Student: The target is a lysozyme from Pseudomonadota and the binder is a nanobody. Which surface of the target does the binder cover? Here are the starting sequences.
Target: MLFGRKNKDIDIDQLREQLTFDEGKINEIYKDHLGYPTFGIGHLVLEGDPEYGLEVGTSVTEDRVVECFAKDVETVVEDCKKLHEGWEDYPQEVKQVIANMMFNMGLTRLSKFNKHNAALQCGDWPTAAIEGRDSRWYEQVTNRAERLMKRLEAL
Starting binder: QVQLQESGGGLVQAGGSLRLSCTASGRTFSDFAMGWFRQAPGKEREFVATVGPDGSYTDYADSVKGRFTISRDNAKNTVYLQMNSLKPEDTAVYYCAAGGGRSPRLANNYDYWGQGTQVTVSS

A model of the two together, with the target as the first chain:
């Protein structure tokens, strides 16, 4: 049950479920498509992480995966607010789409989606979907990107 | 849109070798990780091997390590799977896949799929 004025925050449980589908969840250290050490729900192993330097196949506890995901989402939301002054007033579905894209691409890359971002800032969700499809990102992760763009169009 | 076409499947005796090829049409082949998956009758599709966009990173399922080698030639828009020391357990339809997902062992991280090529290993 949602009350529009009281549900300004992004729904973290919804985001986790969707990111788990999109990224996968793997409770051991593996290499991503570019060869970078990764575990859990798309968590890149950083130099400061205790997992840094551990071998592929090393198990990672569920508690650690949950902890890393929570921290990664905090960073994603901070970056979404940085990119979008109007973030707090965006519909829940729009927040979910932007956060998913931010999780996938990061702030530097997503900030360059000028026409897409401008359309979002004007509340023009259909145009934002058109502009998101016109990207190298869309070609790289087509099924994920199309699922996200369809959600914008449906608004 | 990317279209993928596998070739090189067939019947081979145990201990033999085959080389599968997968040719991509469309623009951005070098943006994708490429993968091979296989599916035997009555079984789930399983990961076999993946190669990163520039060819520098590869990964293999434990069941094929040391026997199979994935490689790519970006100038020809082609990925290869060299299969040596084949076993009857390697019998399956082999699928080529392309995608940019960050979990290359997972089938749902690949957006484009070939039609598959049958590999049959007789004892």
């Amino acid at each position: 049950m949602l009350f529009g004025r009281k549900n300004k925050d992004i729904d973290i449980d919804q985001l986790r479920e969707q990111l788990t589908f999109d990224e996968g969840k793997i409770n051991e250290i593996y290499k991503d498509h570019l060869g970078y050490p990764t575990f859990g729900i798309g968590h890149l192993v950083l130099e400061g992480d205790p997992e840094y330097g551990l071998e592929v196949g090393t198990s990672v506890t569920e508690d650690r995966v949950v902890e890393c995901f929570a921290k990664d989402v905090e960073t994603v939301v901070e970056d979404c607010k940085k990119l979008h002054e109007g973030w707090e007033d965006y519909p829940q579905e729009v927040k979910q789409v932007i956060a998913n894209m931010m999780f996938n691409m990061g702030l530097t890359r997503l900030s360059k989606f000028n026409k897409h971002n401008a359309a979002l800032q004007c509340g023009d969700w259909p145009t934002a979907a058109i502009e998101g499809r016109d990207s190298r990102w869309y070609e790289q992760v087509t099924n994920r990107a199309e699922r996200l763009m369809k959600r914008l169009e449906a608004l | 849109q990317v279209q993928l076409q596998e070739s090189g499947g067939g019947l081979v005796q145990a201990g033999g070798s085959l080389r599968l090829s997968c040719t991509a049409s469309g623009r951005t082949f070098s943006d994708f990780a490429m993968g091979w998956f296989r599916q035997a009758p009555g079984k789930e599709r399983e990961f076999v091997a993946t190669v990163g966009p520039d060819g520098s990173y590869t990964d293999y399922a434990d069941s094929v390590k040391g026997r199979f080698t994935i490689s790519r030639d970006n100038a020809k828009n082609t990925v290869y799977l060299q299969m040596n020391s084949l076993k009857p357990e390697d019998t399956a339809v082999y699928y080529c896949a392309a995608g940019g997902g960050r979990s290359p062992r997972l089938a749902n991280n690949y957006d484009y799929w070939g039609q598959g090529t049958q590999v049959t290993v007789s004892s």

Tutor: It covers a mostly polar surface. One side is the target's F21, D22 and E23, with F103 and N104 nearby; the middle is the stretch from Y30 to G35; the far side is R136 and E139 to N143. In the starting design, the binder's third loop does most of the work: R102 forms a salt bridge with the target's E23, and D111 hydrogen-bonds around T142 and N143. In the first loop, D31 pairs with the target's R136. Numbers simply count along each chain, not by an antibody scheme. Structures and binding verdicts alike are computed, and no experiment backs them.

Student: The first mutant has P to T at position 53 and G to A at position 100. P53, in the second loop, packs against the target's L34; G100, in the third, shares a backbone-to-backbone hydrogen bond with Q140. Would this leave the binder binding any differently from the starting design?

Tutor: Yes, more strongly, by prediction, so both mutations are carried forward. T53 still packs on L34, and adds contact with H33 and a backbone-to-backbone hydrogen bond there. A100 packs on Q140, and its backbone now bonds to H33. Probably these small side chains add contact without crowding, though the pair can't be split.

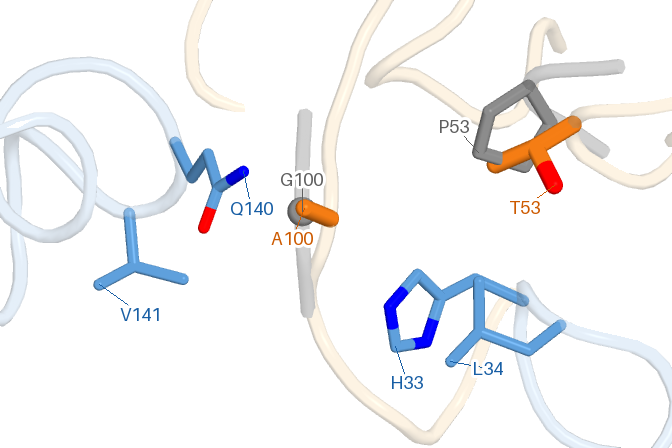
G to A at position 100 and P to T at position 53, near the target's H33, L34, Q140 and V141; the old side chains are gray, the new ones orange and the target's residues blue. Only one of the repeated predictions is pictured each time, with dashes for its possible hydrogen bonds; the discussion ignores those that don't recur across predictions.

Student: Next, T to L at position 53 and R to L at position 102. T53 has the H33 and L34 contacts you just described. R102 has its salt bridge with E23, lies against D32 and hydrogen-bonds to the backbone of F103. I'm curious whether this mutant is held more firmly than the working design.

Tutor: No, far less firmly, according to the prediction, so the working design stands. L53 still packs on H33 and L34 but loses the backbone hydrogen bond. L102 only packs on E23. Leucine has no charge to pair with E23, which may be part of the cost.

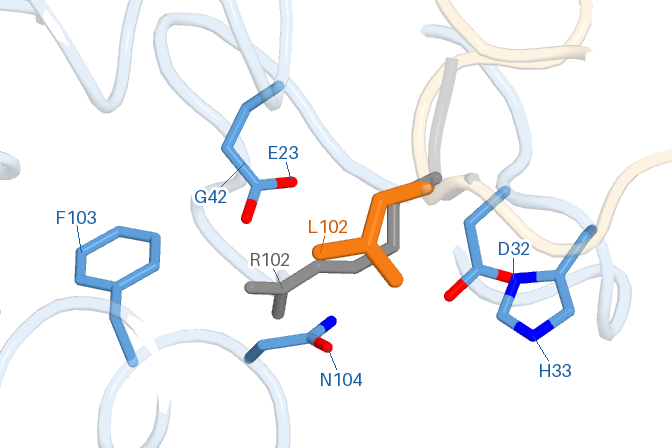
R to L at position 102, with the target's E23, D32, H33, G42, F103 and N104.

Student: Now G to F at position 101 and N to H at position 108, both in the third loop. G101 just grazes H33 and V141, while N108's side chain hydrogen-bonds to the backbone of F21. Any binding penalty?

Tutor: Yes, a large one is predicted, and neither mutation is kept. H108 keeps its hydrogen bond and also packs on F21. F101 gains backbone hydrogen bonds to H33, but R102 loses its bond to F103 and P104 comes away from D32. A bulky ring in place of glycine may be disturbing its neighbors.

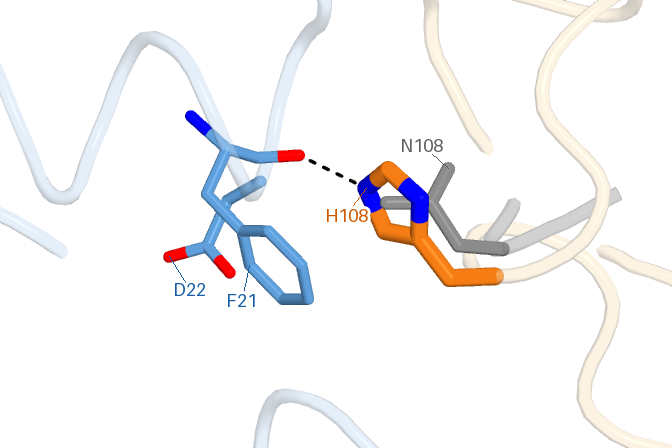
N to H at position 108, beside the target's F21 and D22.

Student: Then R to H at position 27 and R to V at position 102. R27 has no steady contact with the target; R102 still has its salt bridge, its packing on D32 and its bond to F103. Does this make a weaker binder?

Tutor: No, predicted binding is about unchanged, and the working design stays as it was. H27 has no steady contact either. V102 packs on E23 and D32 without the salt bridge. New hydrogen bonds, from G101's backbone to H33 and from N109's side chain to the backbone of D22, may make up for that.

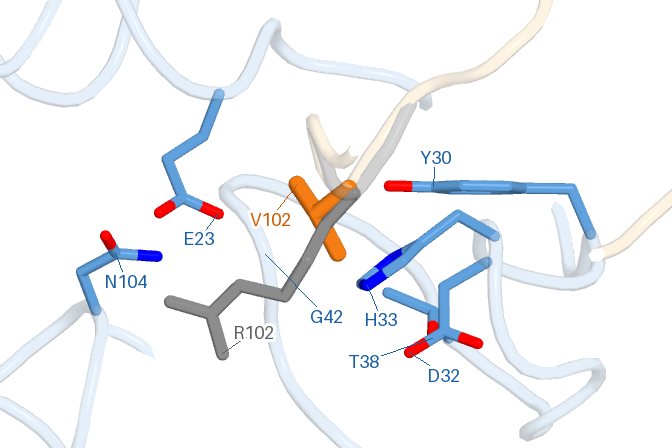
R to V at position 102, with the target's E23, Y30, D32, H33, T38, G42 and N104.

Student: Next is F to Y at position 32, in the first loop, with G to S at position 52, in the second. F32 packs on Q140, and G52 is only loosely near H33. If these were the only differences from the working design, would binding stay the same?

Tutor: No, it would be expected to increase, so both join the working design. Y32 keeps the packing on Q140 and adds a side-chain hydrogen bond to the backbone of E139. That fits tyrosine's chemistry: an aromatic ring plus a polar group. S52 makes only loose contacts, so its share is unclear.

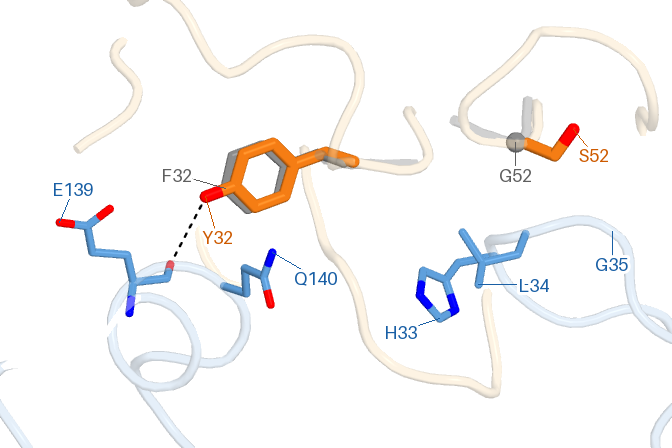
F to Y at position 32 and G to S at position 52, with the target's H33, L34, G35, E139 and Q140.

Student: The next mutant has Y to E at position 57 and R to Q at position 102. Y57 packs on K31. R102 now holds E23 by a salt bridge, packs on D32 and N104, and hydrogen-bonds to the backbone of G42, F103 and N104. Would it bind any differently?

Tutor: Yes, more weakly, by prediction, so it is dropped. E57 gains a salt bridge with K31, opposite charges meeting. Q102, being uncharged, gives up the one with E23 and keeps only packing on E23 and D32. Yet V102 also lacked that salt bridge at no predicted cost, so its loss can't be the whole story.

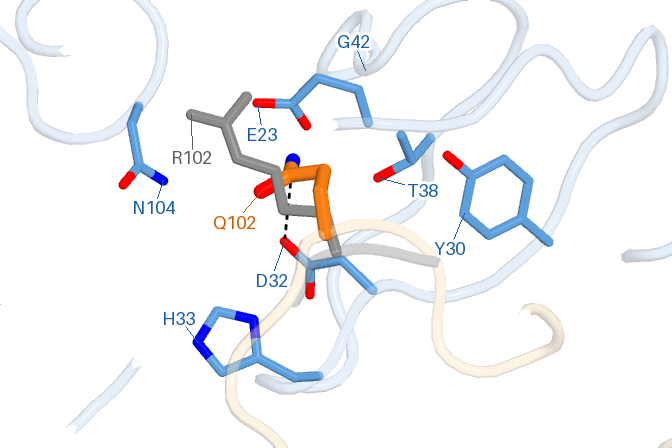
R to Q at position 102, with the target's E23, Y30, D32, H33, T38, G42 and N104.

Student: What about Y to W at position 57 with R to I at position 102? The old contacts are the same: Y57 on K31, and R102 with its salt bridge and backbone hydrogen bonds. Is the target held more firmly?

Tutor: No, about as firmly, the prediction says, and the working design is kept. W57 packs on K31 and V56. I102 packs on E23, D32, T38 and G42. That broader nonpolar packing may offset the lost polar contacts.

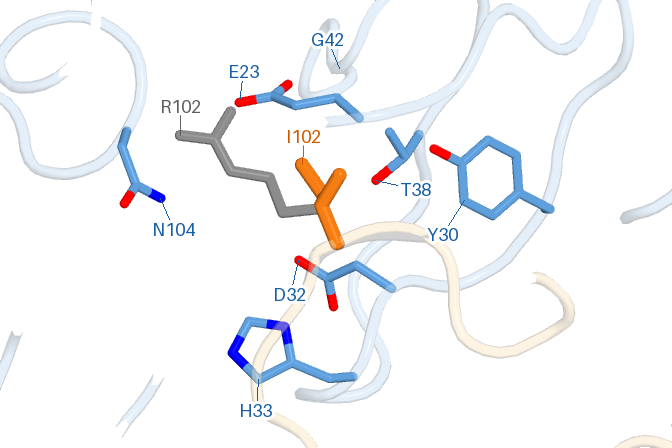
R to I at position 102, with the target's E23, Y30, D32, H33, T38, G42 and N104.

Student: Now S to F at position 52 and R to Y at position 102. S52 lightly touches H33, L34 and G35, and R102 has its usual polar contacts. Any penalty?

Tutor: Yes, a large predicted one, and the mutant is set aside. The model finds no reliable placement for either new residue, so there are no contacts to reason from. Both are bulky aromatics, and crowding is possible, but that is a guess.

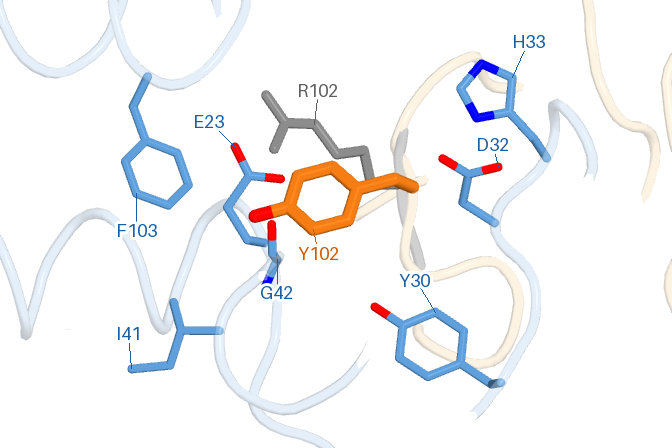
R to Y at position 102, with the target's E23, Y30, D32, H33, I41, G42 and F103.

Student: Next, D to H at position 111 and Y to K at position 112, at the end of the third loop. D111 packs on V141, T142 and N143 and hydrogen-bonds to the backbone of the last two. Y112 hydrogen-bonds to T142 and to the backbone of E139. Does this weaken the binder?

Tutor: Yes, it is predicted to be far weaker, so the working design stays. H111 keeps the bond to N143 but loses the one to T142. K112 hardly meets the target at all. Losing these hydrogen bonds together is the likely reason.

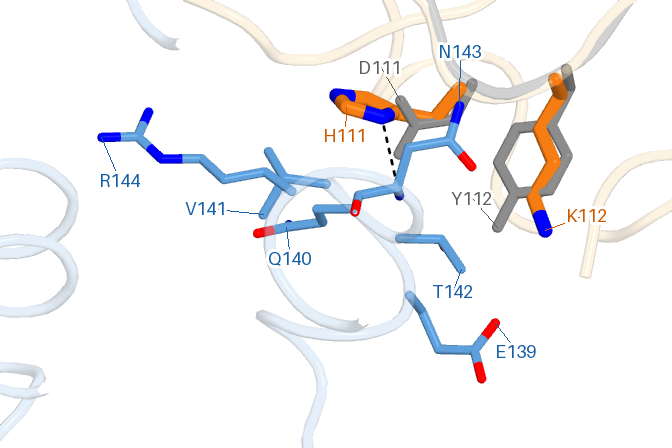
D to H at position 111 and Y to K at position 112, with the target's E139, Q140, V141, T142, N143 and R144.

Student: Then S to D at position 52 and L to I at position 106. S52 has only those light touches, and L106 sits loosely by E23 and G24. Would binding remain the same?

Tutor: No, a decrease is predicted, and neither is kept. D52 packs on G35 and I106 on G24 and I26, while P104 loses its packing on H33. With more gained than lost, the contacts don't explain this one.

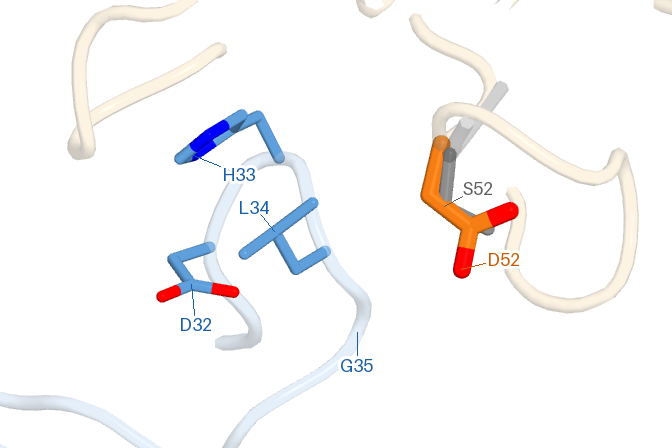
S to D at position 52, with the target's D32, H33, L34 and G35.

Student: Now A to S at position 100 and D to Y at position 111. A100 packs on Q140, with its backbone bonded to H33; D111 has its hydrogen bonds to the backbone of T142 and N143. Would this mutant bind differently?

Tutor: Yes, far more weakly, by prediction, so it is rejected. Neither new residue gets a dependable position in the model. Tyrosine is larger than aspartate and lacks its charge, which may not suit that spot, but the two mutations can't be separated.

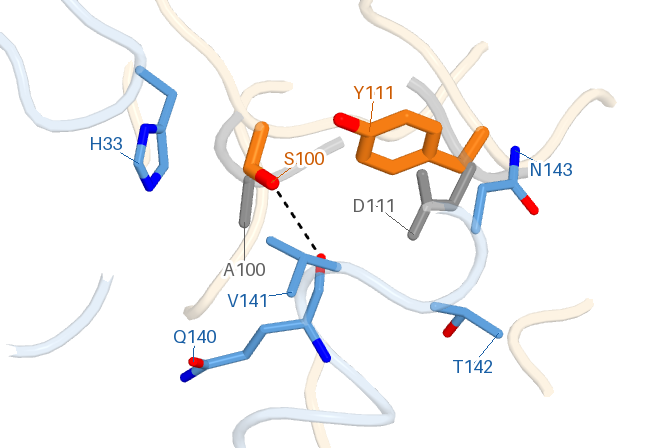
D to Y at position 111 and A to S at position 100, with the target's H33, Q140, V141, T142 and N143.

Student: Next, A to T at position 33, in the first loop, and R to F at position 102. A33 packs on H33, and R102 has its salt bridge and backbone hydrogen bonds. Is this mutant held more firmly than the working design?

Tutor: No, much less firmly, as modelled, and the working design continues. Again the model can't settle where the new side chains go. Phenylalanine can't replace arginine's charge or hydrogen bonds, though A33T may share the blame.

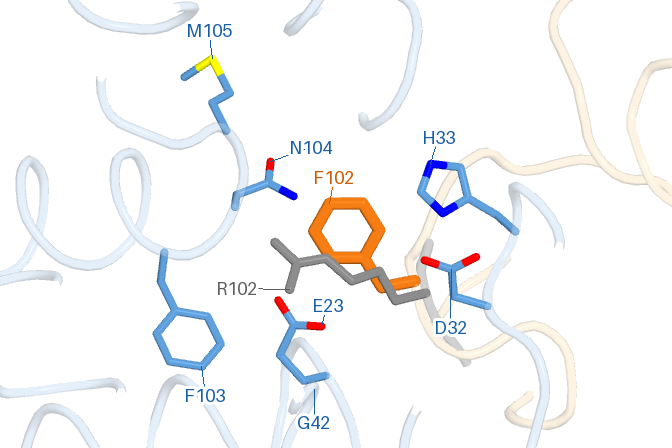
R to F at position 102, with the target's E23, D32, H33, G42, F103, N104 and M105.

Student: What of Y to E at position 32 and Y to F at position 57? Y32 packs on Q140 and hydrogen-bonds to the backbone of E139, while Y57 packs on K31. Any penalty?

Tutor: Yes, a penalty is predicted, so both are discarded. F57 packs on K31 and V56, but E32 loses the hydrogen bond and nearly all contact with Q140. A negative side chain close to the target's E139 is a plausible cause.

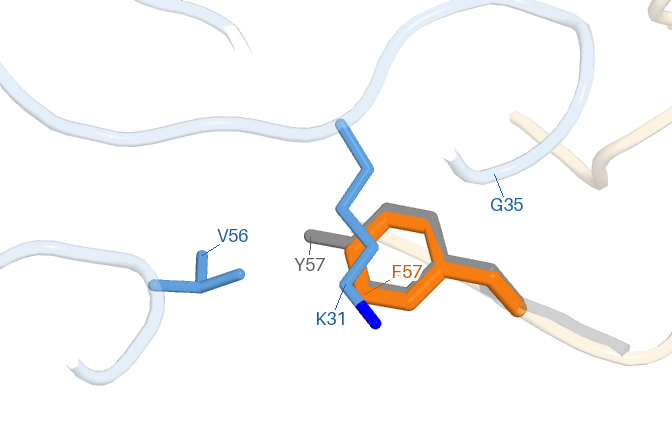
Y to F at position 57, with the target's K31, G35 and V56.

Student: Now T to P at position 53 and A to G at position 100, the starting residues again. T53 has its backbone hydrogen bond to H33 and packs on H33 and L34; A100 has its packing on Q140 and its backbone bond to H33. Does this make a weaker binder?

Tutor: Yes, weaker, by prediction, and T53 and A100 stay. P53 packs only on L34, and G100 returns to its backbone bond with Q140. A33 also loses its packing on H33. Less contact around H33 is the likely reason, in line with the first mutant.

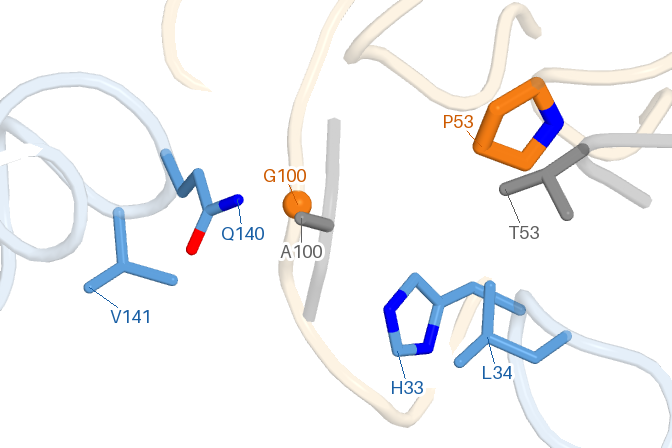
A to G at position 100 and T to P at position 53, with the target's H33, L34, Q140 and V141.

Student: Next, A to G at position 100 again, now with P to Y at position 104. A100 is as before, and P104 packs on Y30, D32 and H33. Would binding remain the same?

Tutor: No, a large decrease is predicted, so the working design is unchanged. G100 keeps its backbone bond to H33 and gains one to Q140's backbone, but loses its packing. Y104 packs on Y30 and K31, leaving D32 and H33. The larger side chain may fit poorly there.

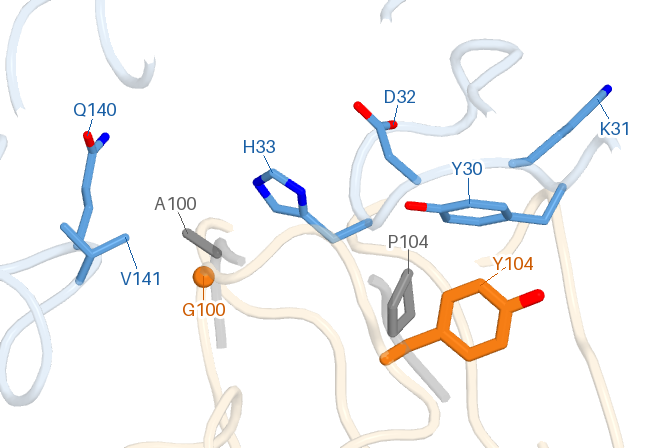
P to Y at position 104 and A to G at position 100, with the target's Y30, K31, D32, H33, Q140 and V141.

Student: And Y to W at position 57 with S to F at position 103? Y57 packs on K31; S103's side chain hydrogen-bonds to Y30 and to the backbone of E23. Would it bind any differently?

Tutor: Yes, more weakly, the prediction says, and neither is adopted. W57 packs on K31 and V56. F103 packs on I26 and Y30 but can't form serine's hydrogen bonds, a likely cost. N108 also loses its bond to F21.

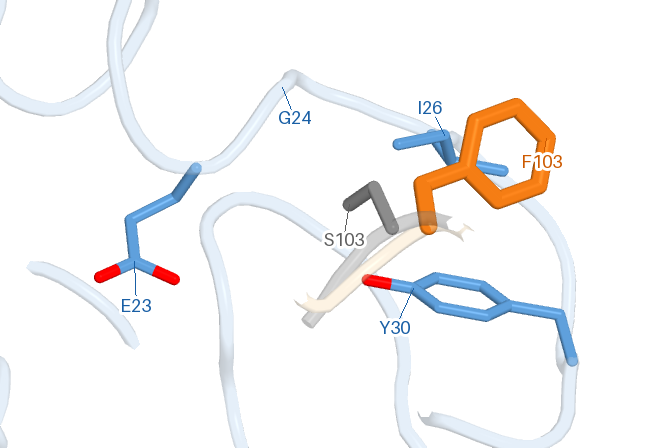
S to F at position 103, with the target's E23, G24, I26 and Y30.

Student: So which design ends up best?

Tutor: The one carrying Y32, S52, T53 and A100, predicted to bind far better than the start.
Final binder: QVQLQESGGGLVQAGGSLRLSCTASGRTFSDYAMGWFRQAPGKEREFVATVSTDGSYTDYADSVKGRFTISRDNAKNTVYLQMNSLKPEDTAVYYCAAGAGRSPRLANNYDYWGQGTQVTVSS

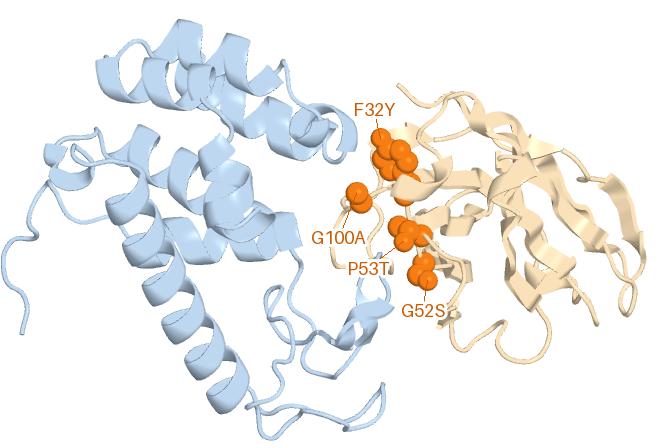
The whole final complex, with the target pale blue, the binder pale orange and the side chains that differ from the start as orange spheres.

Student: What does this target want from a binder, then?

Tutor: Around H33, the predictions favor small residues: T53 and A100 as a pair, with A33 beside them. At 32 they favor tyrosine, an aromatic that can also hydrogen-bond near E139; glutamate there came with a loss. At 102, arginine suits the acidic E23, yet valine and isoleucine held level in their pairs, while glutamine, leucine and the aromatics came with losses. S103, N108, D111 and Y112 supply hydrogen bonds, and mutants changing them all fell. D31's salt bridge with R136 was never tested. At 57, an aromatic can pack on K31, but tryptophan held level in one pair and fell in another. What to avoid, tentatively, is bulk at 52, 101 and 104, and trading polar side chains at 103, 111 and 112 for ones that lose their hydrogen bonds. Most of these mutations came in pairs, so each lesson about a single position remains provisional.